# Substitutions in a minibinder against M penetrans family 1 protein

The target was M penetrans family 1 protein from Flavobacteriales, possibly a single domain of it.

Target sequence: MRFFKYILPITAFLLIFSFVDHDFHTSTTKIELNSGSTSLNFTSKFVTADLEEGLGVSLQNEAEFKAAVERYLKSNFTVKINGVSKSYNFASVQTSPKATRLYFEIPNVGEIKSIEIRNAMLVNVFADQQNFMTFSINGKRDNFVSRKGNEVGKINL

Starting binder sequence: MEDIEEIVEKVLKRLAEFLEEKFGFDEDEIINLRFDDFTEEQIKSALISILEKAMGRPFSEEERKVYAVIIEMLLERLVDWLARERKRRQQ

Here is the predicted structure of the unmutated complex.
């Protein structure tokens, strides 16, 4: 009798998980300012296949893919610090068949009182795109999820 | 009990494949989830949202609590299972 109590929920979860629509799309971005640093660092991770579909460029054309990803990021990811728009430096792209990681930074930031990010990455490609953002600023942590129609998040520190 | 453990292992393998395919996580990122509360919370929230979409309705508060506990337990077991498998491969 105890086995039936646990078997049914586990079996239902397996069946649901096995048949869940594969149109679920996510990214993650970690926004960090470590103690003793003046650089606000961004690490974004995307599913490579999702970027290939959204950009129309295959990873097999790696140089073209990296250039397209950088241009796309600059058009769809914007940052304001203390109400002022900031340009970021694109440091590198690490590619693999499964995941593409973007590293970018804003150097020489002063005291941060607020951060506002527009993250519209892939929201016009996939209706269910969710862009998870985590903030770690001098030990304070926060998060925001952007999606189509709600692409701007503001964190007050 | 063996049947339950075999089912749990299949769910863990499927969950790992899902995280890799849909979130782009590698093994190290999954194993380190216990050190990143924000990332773990994001995965749990996303999985609950996926289950609500699959069921075609929002969950009641009680249903949400049940699924949240199940997902949290599965993620903890996944982390432990993957950490053990990696350790064995390195020996």
């Amino acid at each position: 009798m105890r086995f039936f109590k646990y078997i049914l929920p586990i079996t239902a979860f397996l069946l649901i998980f096995s048949f869940v629509d594969h149109d679920f799309h996510t990214s993650t971005t970690k926004i960090e300012l470590n103690s003793g640093s003046t650089s606000l660092n961004f690490t974004s991770k995307f599913v490579t296949a999702d970027l290939e579909e959204g950009l129309g460029v295959s990873l097999q054309n790696e140089a073209e893919f990296k250039a397209a990803v950088e241009r796309y990021l600059k058009s769809n990811f914007t940052v304001k610090i203390n109400g002022v728009s900031k340009s970021y430096n694109f440091a590198s792209v690490q590619t693999s068949p499964k995941a593409t990681r973007l590293y970018f930074e804003i150097p020489n930031v002063g005291e941060i009182k607020s951060i506002e990010i527009r993250n519209a990455m892939l929201v016009n490609v996939f209706a269910d795109q969710q862009n998870f953002m985590t903030f770690s600023i001098n030990g304070k942590r926060d998060n925001f999820v952007s999606r189509k129609g709600n692409e701007v998040g503001k964190i007050n520190l | 009990m063996e049947d339950i453990e075999e089912i749990v292992e299949k769910v863990l393998k499927r969950l790992a494949e899902f995280l890799e395919e849909k979130f782009g996580f590698d093994e190290d990122e999954i194993i380190n989830l216990r050190f990143d509360d924000f990332t773990e919370e994001q995965i749990k929230s996303a999985l609950i949202s996926i289950l609500e979409k699959a069921m075609g309705r929002p969950f009641s508060e009680e249903e949400r609590k049940v699924y949240a506990v199940i997902i949290e337990m599965l993620l903890e077991r996944l982390v432990d299972w993957l950490a053990r498998e990696r350790k064995r491969r390195q020996q």

All structures and binding effects were computed, not measured.

## F38Q and L74A

The F38Q/L74A variant was predicted to bind better than the starting design. Binder Phe38, in helix 3, had lain against target Thr134 and Arg141. Gln38 touched target Lys30 and hydrogen-bonded to Thr134, suggesting that an amide suited this polar surface. Binder Ala74 kept the leucine's contact with target Phe13. The two effects were not separated, and both substitutions entered the parent sequence, the best design so far.

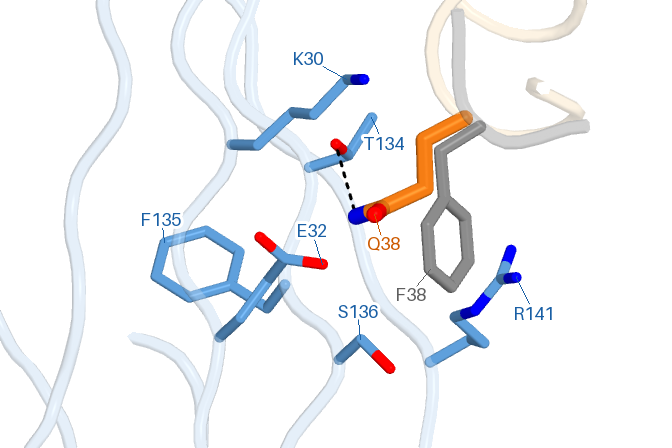
F38Q near target Lys30, Thr134 and Arg141, with the old binder laid onto the new pose (old side chain gray, new orange, target blue). Here and below, any dashes link polar atoms that lie close in one sampled model; a bond that most other predictions lack is treated as absent in the text.

## E21F

With E21F, the binder's predicted hold on the target loosened. Binder Glu21, in helix 1, had only grazed target Val47. The variant could not be placed reliably, leaving the loss unexplained, and it was dropped.

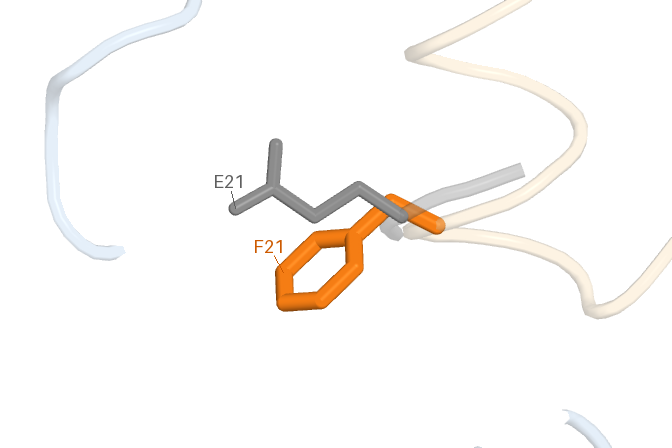
E21F, laid onto the earlier pose, with no target residue close enough to draw.

## K22D and A46G

Evaluation of K22D/A46G placed its predicted binding far below that of the parent sequence. Binder Lys22 had touched target Phe24 and formed hydrogen bonds involving the backbone at target Phe24 and Thr26, while binder Ala46 had met target Phe132. No dependable pose emerged. Charge reversal, loss of a methyl group or glycine's weakening of helix 3 could each have contributed. Neither substitution was kept.

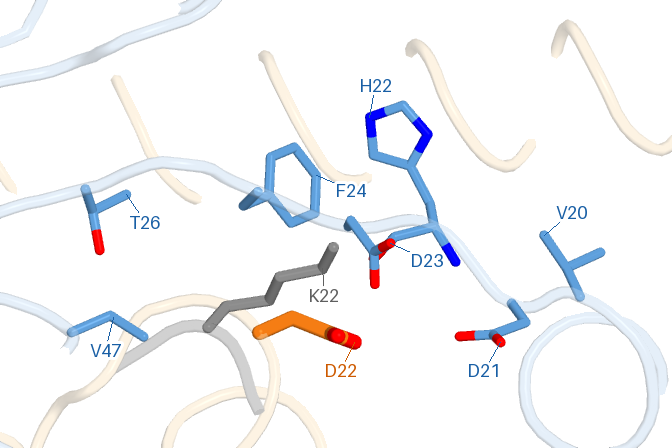
K22D near target His22, Asp23, Phe24 and Thr26.

## R14V and K22R

The R14V/K22R variant showed a large loss in predicted affinity and was discarded. Binder Arg14 had brushed target Leu14 and Phe17, and the variant's placement was uncertain. Arginine preserved the charge of binder Lys22, so the residue's shape beside target Phe24 may have mattered, although R14V could also have been responsible.

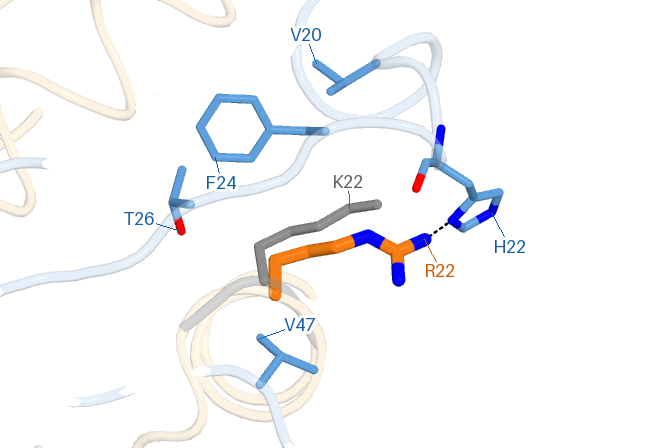
K22R near target His22, Phe24 and Thr26.

## R14K and Q38M

After R14K and Q38M, the binder was predicted to hold the target more loosely, and neither was retained. The pose was unreliable. Lysine conserved the charge at binder position 14, whereas methionine lacked the amide with which Gln38 bonded to target Thr134, a plausible but unisolated cause.

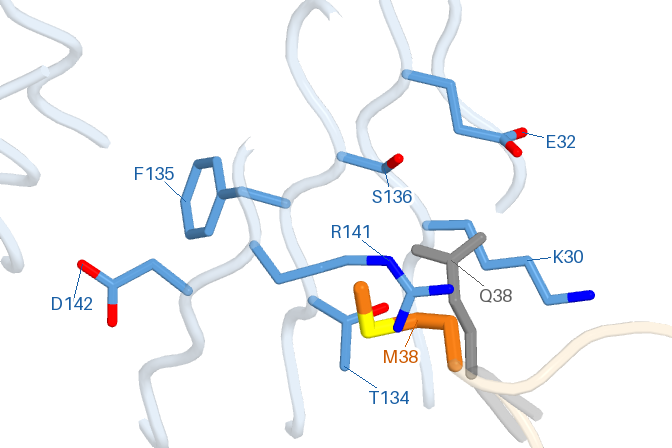
Q38M, laid onto the earlier pose, near target Lys30, Glu32 and Thr134.

## F23M

Compared with the parent sequence, the F23M variant was far superior in predicted binding and was carried forward. Binder Phe23, in helix 1, had rested on target Thr28; Met23 only lightly touched target Thr26, Thr28, Lys45 and Val47. Binder Gln38 gained a hydrogen bond to the target Thr134 backbone, and binder Val8 and Leu47 reached target Tyr6 and Ile16, while some helix 1 contacts with target Leu14 and Phe17 disappeared. Replacing a rigid ring with a flexible chain may have let the binder settle better against the target's strands.

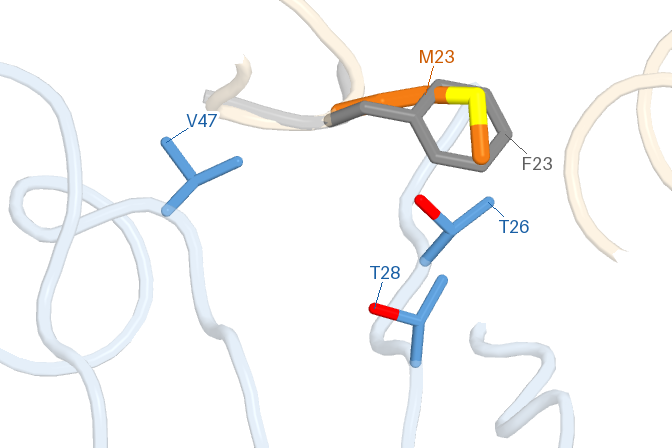
F23M near target Thr26, Thr28 and Val47.

## S45L and Y67F

With S45L and Y67F, the modelled hold tightened, and both were adopted. Binder Leu45, in helix 3, kept the serine's contact with target Phe132 and added Asn143, plausibly covering more of the aromatic ring. Binder Phe67 touched target Ala12, as the tyrosine had. The salt bridge to target Arg141 passed from binder Asp37 to Glu41.

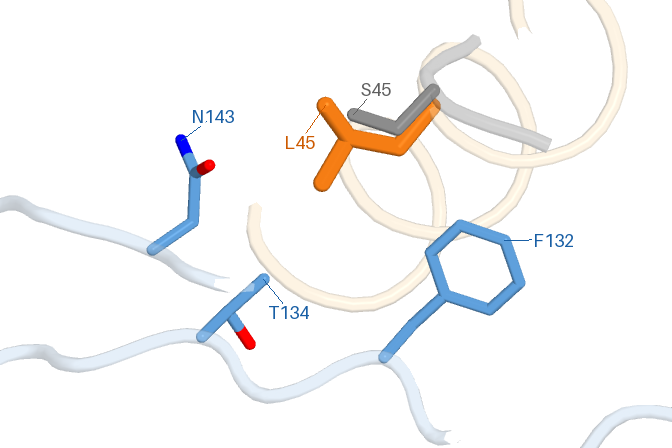
S45L near target Phe132, Thr134 and Asn143.

## S49A and I50V

Evaluation of S49A/I50V put its predicted binding about level with the parent sequence, which was retained. Binder Ala49 traded the serine's hydrogen bond to target Gln130 for contact with Phe132. Binder Val50 kept the isoleucine's target partners, Ile16, Phe19 and Phe24, and added Val20, so this greasy patch apparently accepted a smaller residue.

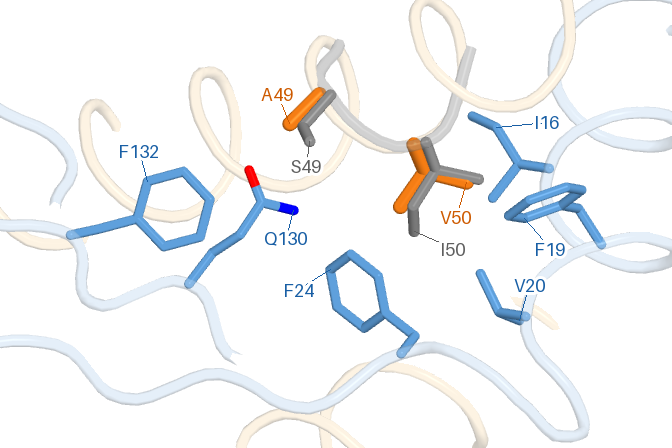
I50V and S49A near target Ile16, Phe19, Phe24, Gln130 and Phe132.

## M1Q and Q38T

The M1Q/Q38T variant suffered a large loss in computed affinity and was dropped. Binder Met1 had no stable contact, and Gln1 merely grazed target Arg2. Binder Thr38 still touched target Lys30 and Thr134 but lost Glu32, Ser136 and the hydrogen bonds to Thr134. Binder Glu41 also lost its links to target Thr134, Arg141 and Asn143. Threonine was probably too short to sustain this network, though it was not tested alone.

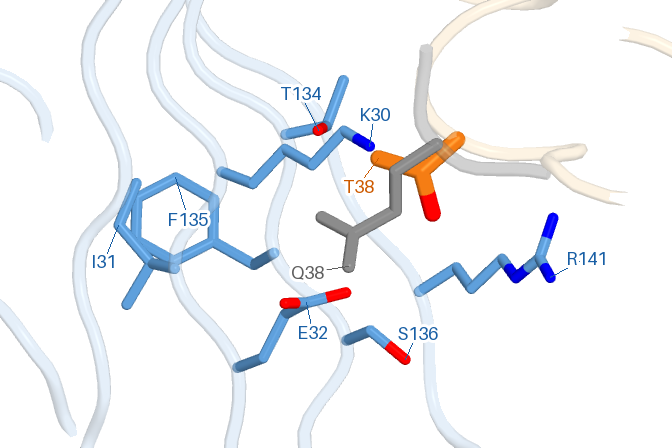
Q38T near target Lys30, Glu32, Thr134 and Arg141.

## I4R and L51I

After I4R and L51I, the binder was expected to hold on about as tightly as the parent sequence, which stayed in place. Binder Arg4 gave up the isoleucine's contact with target Tyr6. Binder position 51 moved from target Ala12, Leu15 and Ile16 to Phe13, and binder Ile70 reached target Ile10. The target's hydrophobic helix seemed to allow alternative packing.

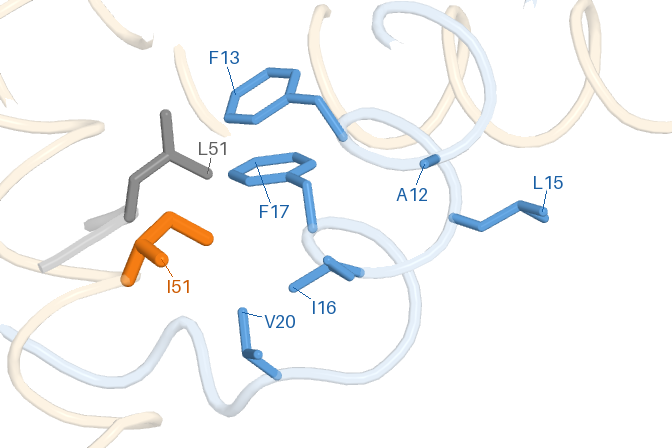
L51I near target Ala12, Phe13, Leu15 and Ile16.

## F18Y and Q42R

The F18Y/Q42R variant was far inferior in predicted binding and was not kept. Binder Phe18 had lain against target Phe24. Binder Gln42, in helix 3, had touched target Thr28 and hydrogen-bonded to Thr134 and the Thr29 backbone. No trustworthy pose resulted. Arginine may have been repelled by target Lys30, or the added hydroxyl poorly accommodated.

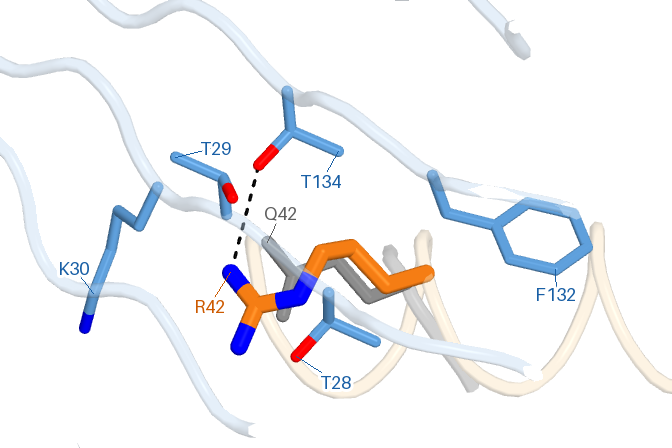
Q42R near target Thr28, Thr29, Lys30 and Thr134.

## Q42E

With Q42E, the predicted hold loosened, and glutamine was retained. Binder Glu42 gained a salt bridge to target Lys30 and a hydrogen bond to Thr28, but lost the bonds to Thr134 and the Thr29 backbone. Glutamine's ability to donate as well as accept hydrogen bonds appeared more valuable than a complementary charge.

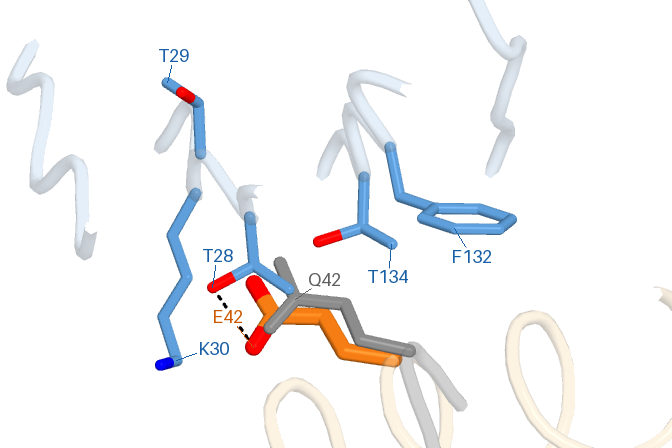
Q42E near target Thr28, Thr29, Lys30 and Thr134.

## I7P and F67Y

Evaluation of I7P/F67Y left predicted binding about level, and neither was adopted. Binder Pro7 and Tyr67 lost their predecessors' contacts with target Ile10 and Ala12, respectively, suggesting that these were dispensable. Tolerance of the restored tyrosine hinted, without proof, that S45L had supplied the earlier gain.

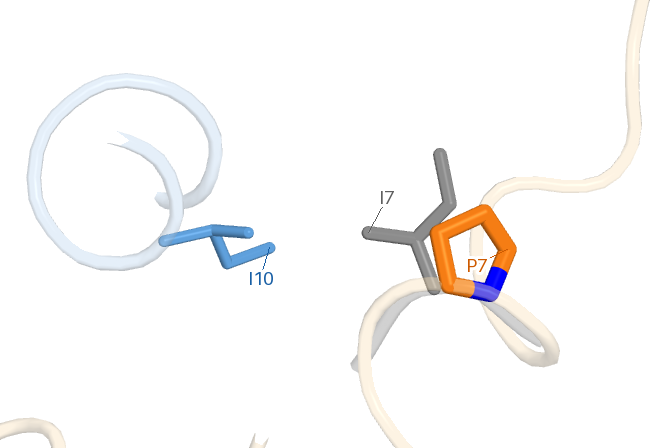
I7P near target Ile10.

## F25E and I50V

The F25E/I50V variant showed a large drop in predicted affinity and was discarded. In a binder loop, Glu25 replaced the phenylalanine's packing against target Lys45 with a salt bridge. Binder Val50 met target Phe17, Val20 and Phe24, and target Arg141 switched from binder Glu41 to Asp37. Because I50V had been tolerated alongside S49A, F25E was the likelier cause, perhaps through lost nonpolar packing.

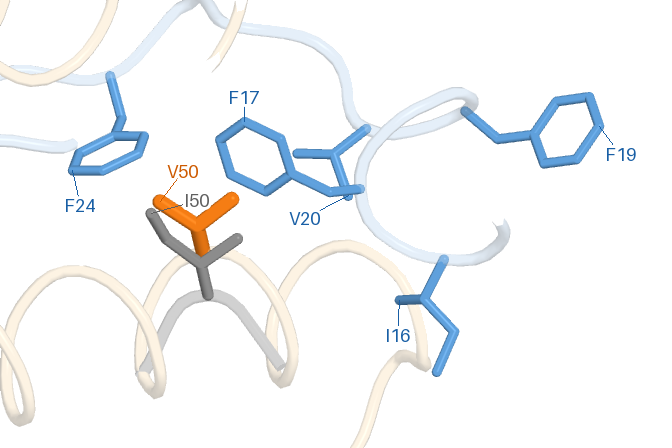
I50V near target Ile16, Phe17, Phe19, Val20 and Phe24.

## Q42F and I71T

After Q42F and I71T, the modelled grip was looser, and both were dropped. Binder Phe42 spread across target Thr28 to Lys30 and Phe132 to Thr134 but lost glutamine's hydrogen bonds. Binder Gln38 also lost its bond to the target Thr134 backbone. Binder position 71 only skimmed target Phe13 in either form. Broader contact apparently could not replace polar bonding.

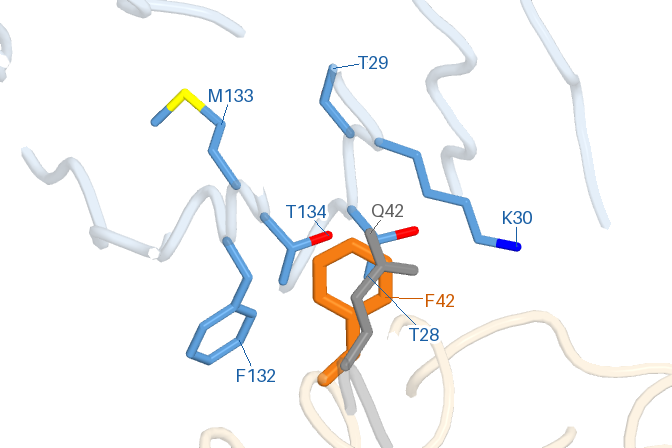
Q42F near target Thr28, Lys30, Phe132 and Thr134.

## E29D and I50F

The E29D/I50F variant was essentially indistinguishable from the parent sequence in predicted binding and did not replace it. Binder Asp29, in helix 2, preserved the salt bridges to target Lys45 and Arg101. Binder Phe50 kept target Phe24 and exchanged Ile16 and Phe19 for Phe17 and His22, gaining a backbone hydrogen bond to the latter. Both sites seemed tolerant of size changes.

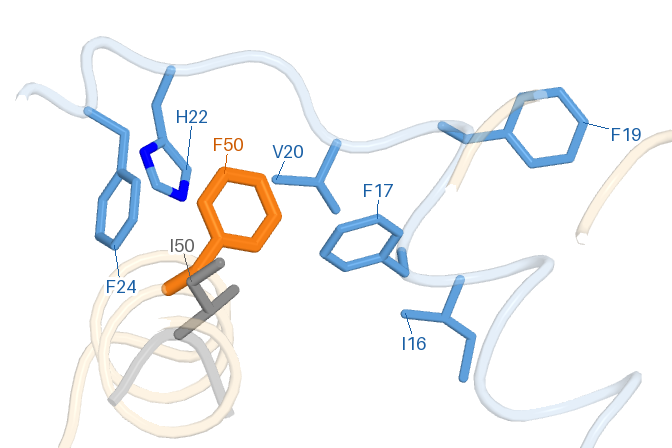
I50F near target Phe17, His22 and Phe24.

## F18S and K53W

With F18S and K53W, the predicted hold was about unchanged, and neither was kept. The pose shifted: binder position 18 moved from target Phe24 to Phe19 and Val20, and binder position 53 from target Phe19 to His22. New contacts from binder Arg14, Leu19 and Glu20 may have offset the lost ring.

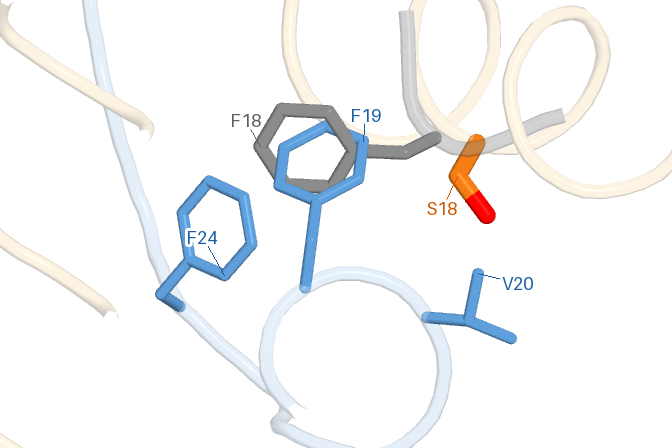
F18S near target Phe19, Val20 and Phe24.

## Final design

The best design combined F23M, F38Q, S45L, Y67F and L74A. It was predicted to bind far better than the starting design, with a confidently modelled interface.

Final binder sequence: MEDIEEIVEKVLKRLAEFLEEKMGFDEDEIINLRFDDQTEEQIKLALISILEKAMGRPFSEEERKVFAVIIEMALERLVDWLARERKRRQQ

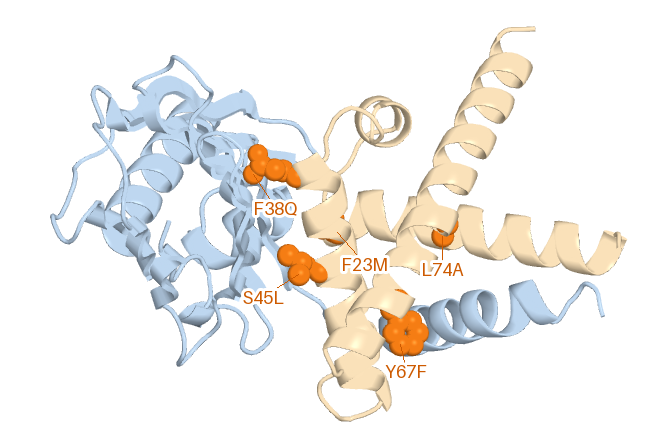
The final complex, target pale blue and binder pale orange, with side chains differing from the start as orange spheres.

## What the predictions favored

On the target's strands, the predictions favored glutamines at binder positions 38 and 42, hydrogen-bonding to target Thr134 and the Thr29 backbone. They also favored flexible Met23 over phenylalanine and, less certainly, Leu45 against target Phe132. Acidic binder residues 29 and 41 paired with target Lys45, Arg101 and Arg141. The target's helix and Phe24 were met by nonpolar binder residues, including those at 47, 50 and 51, with latitude in shape at the last two.

The predictions disfavored Glu42 and Phe21 in the binder. On evidence from paired substitutions, they also argued against replacing Gln38 or Lys22, placing arginine or phenylalanine at position 42, and exchanging Phe25 for an acid. A new salt bridge did not ensure better predicted binding.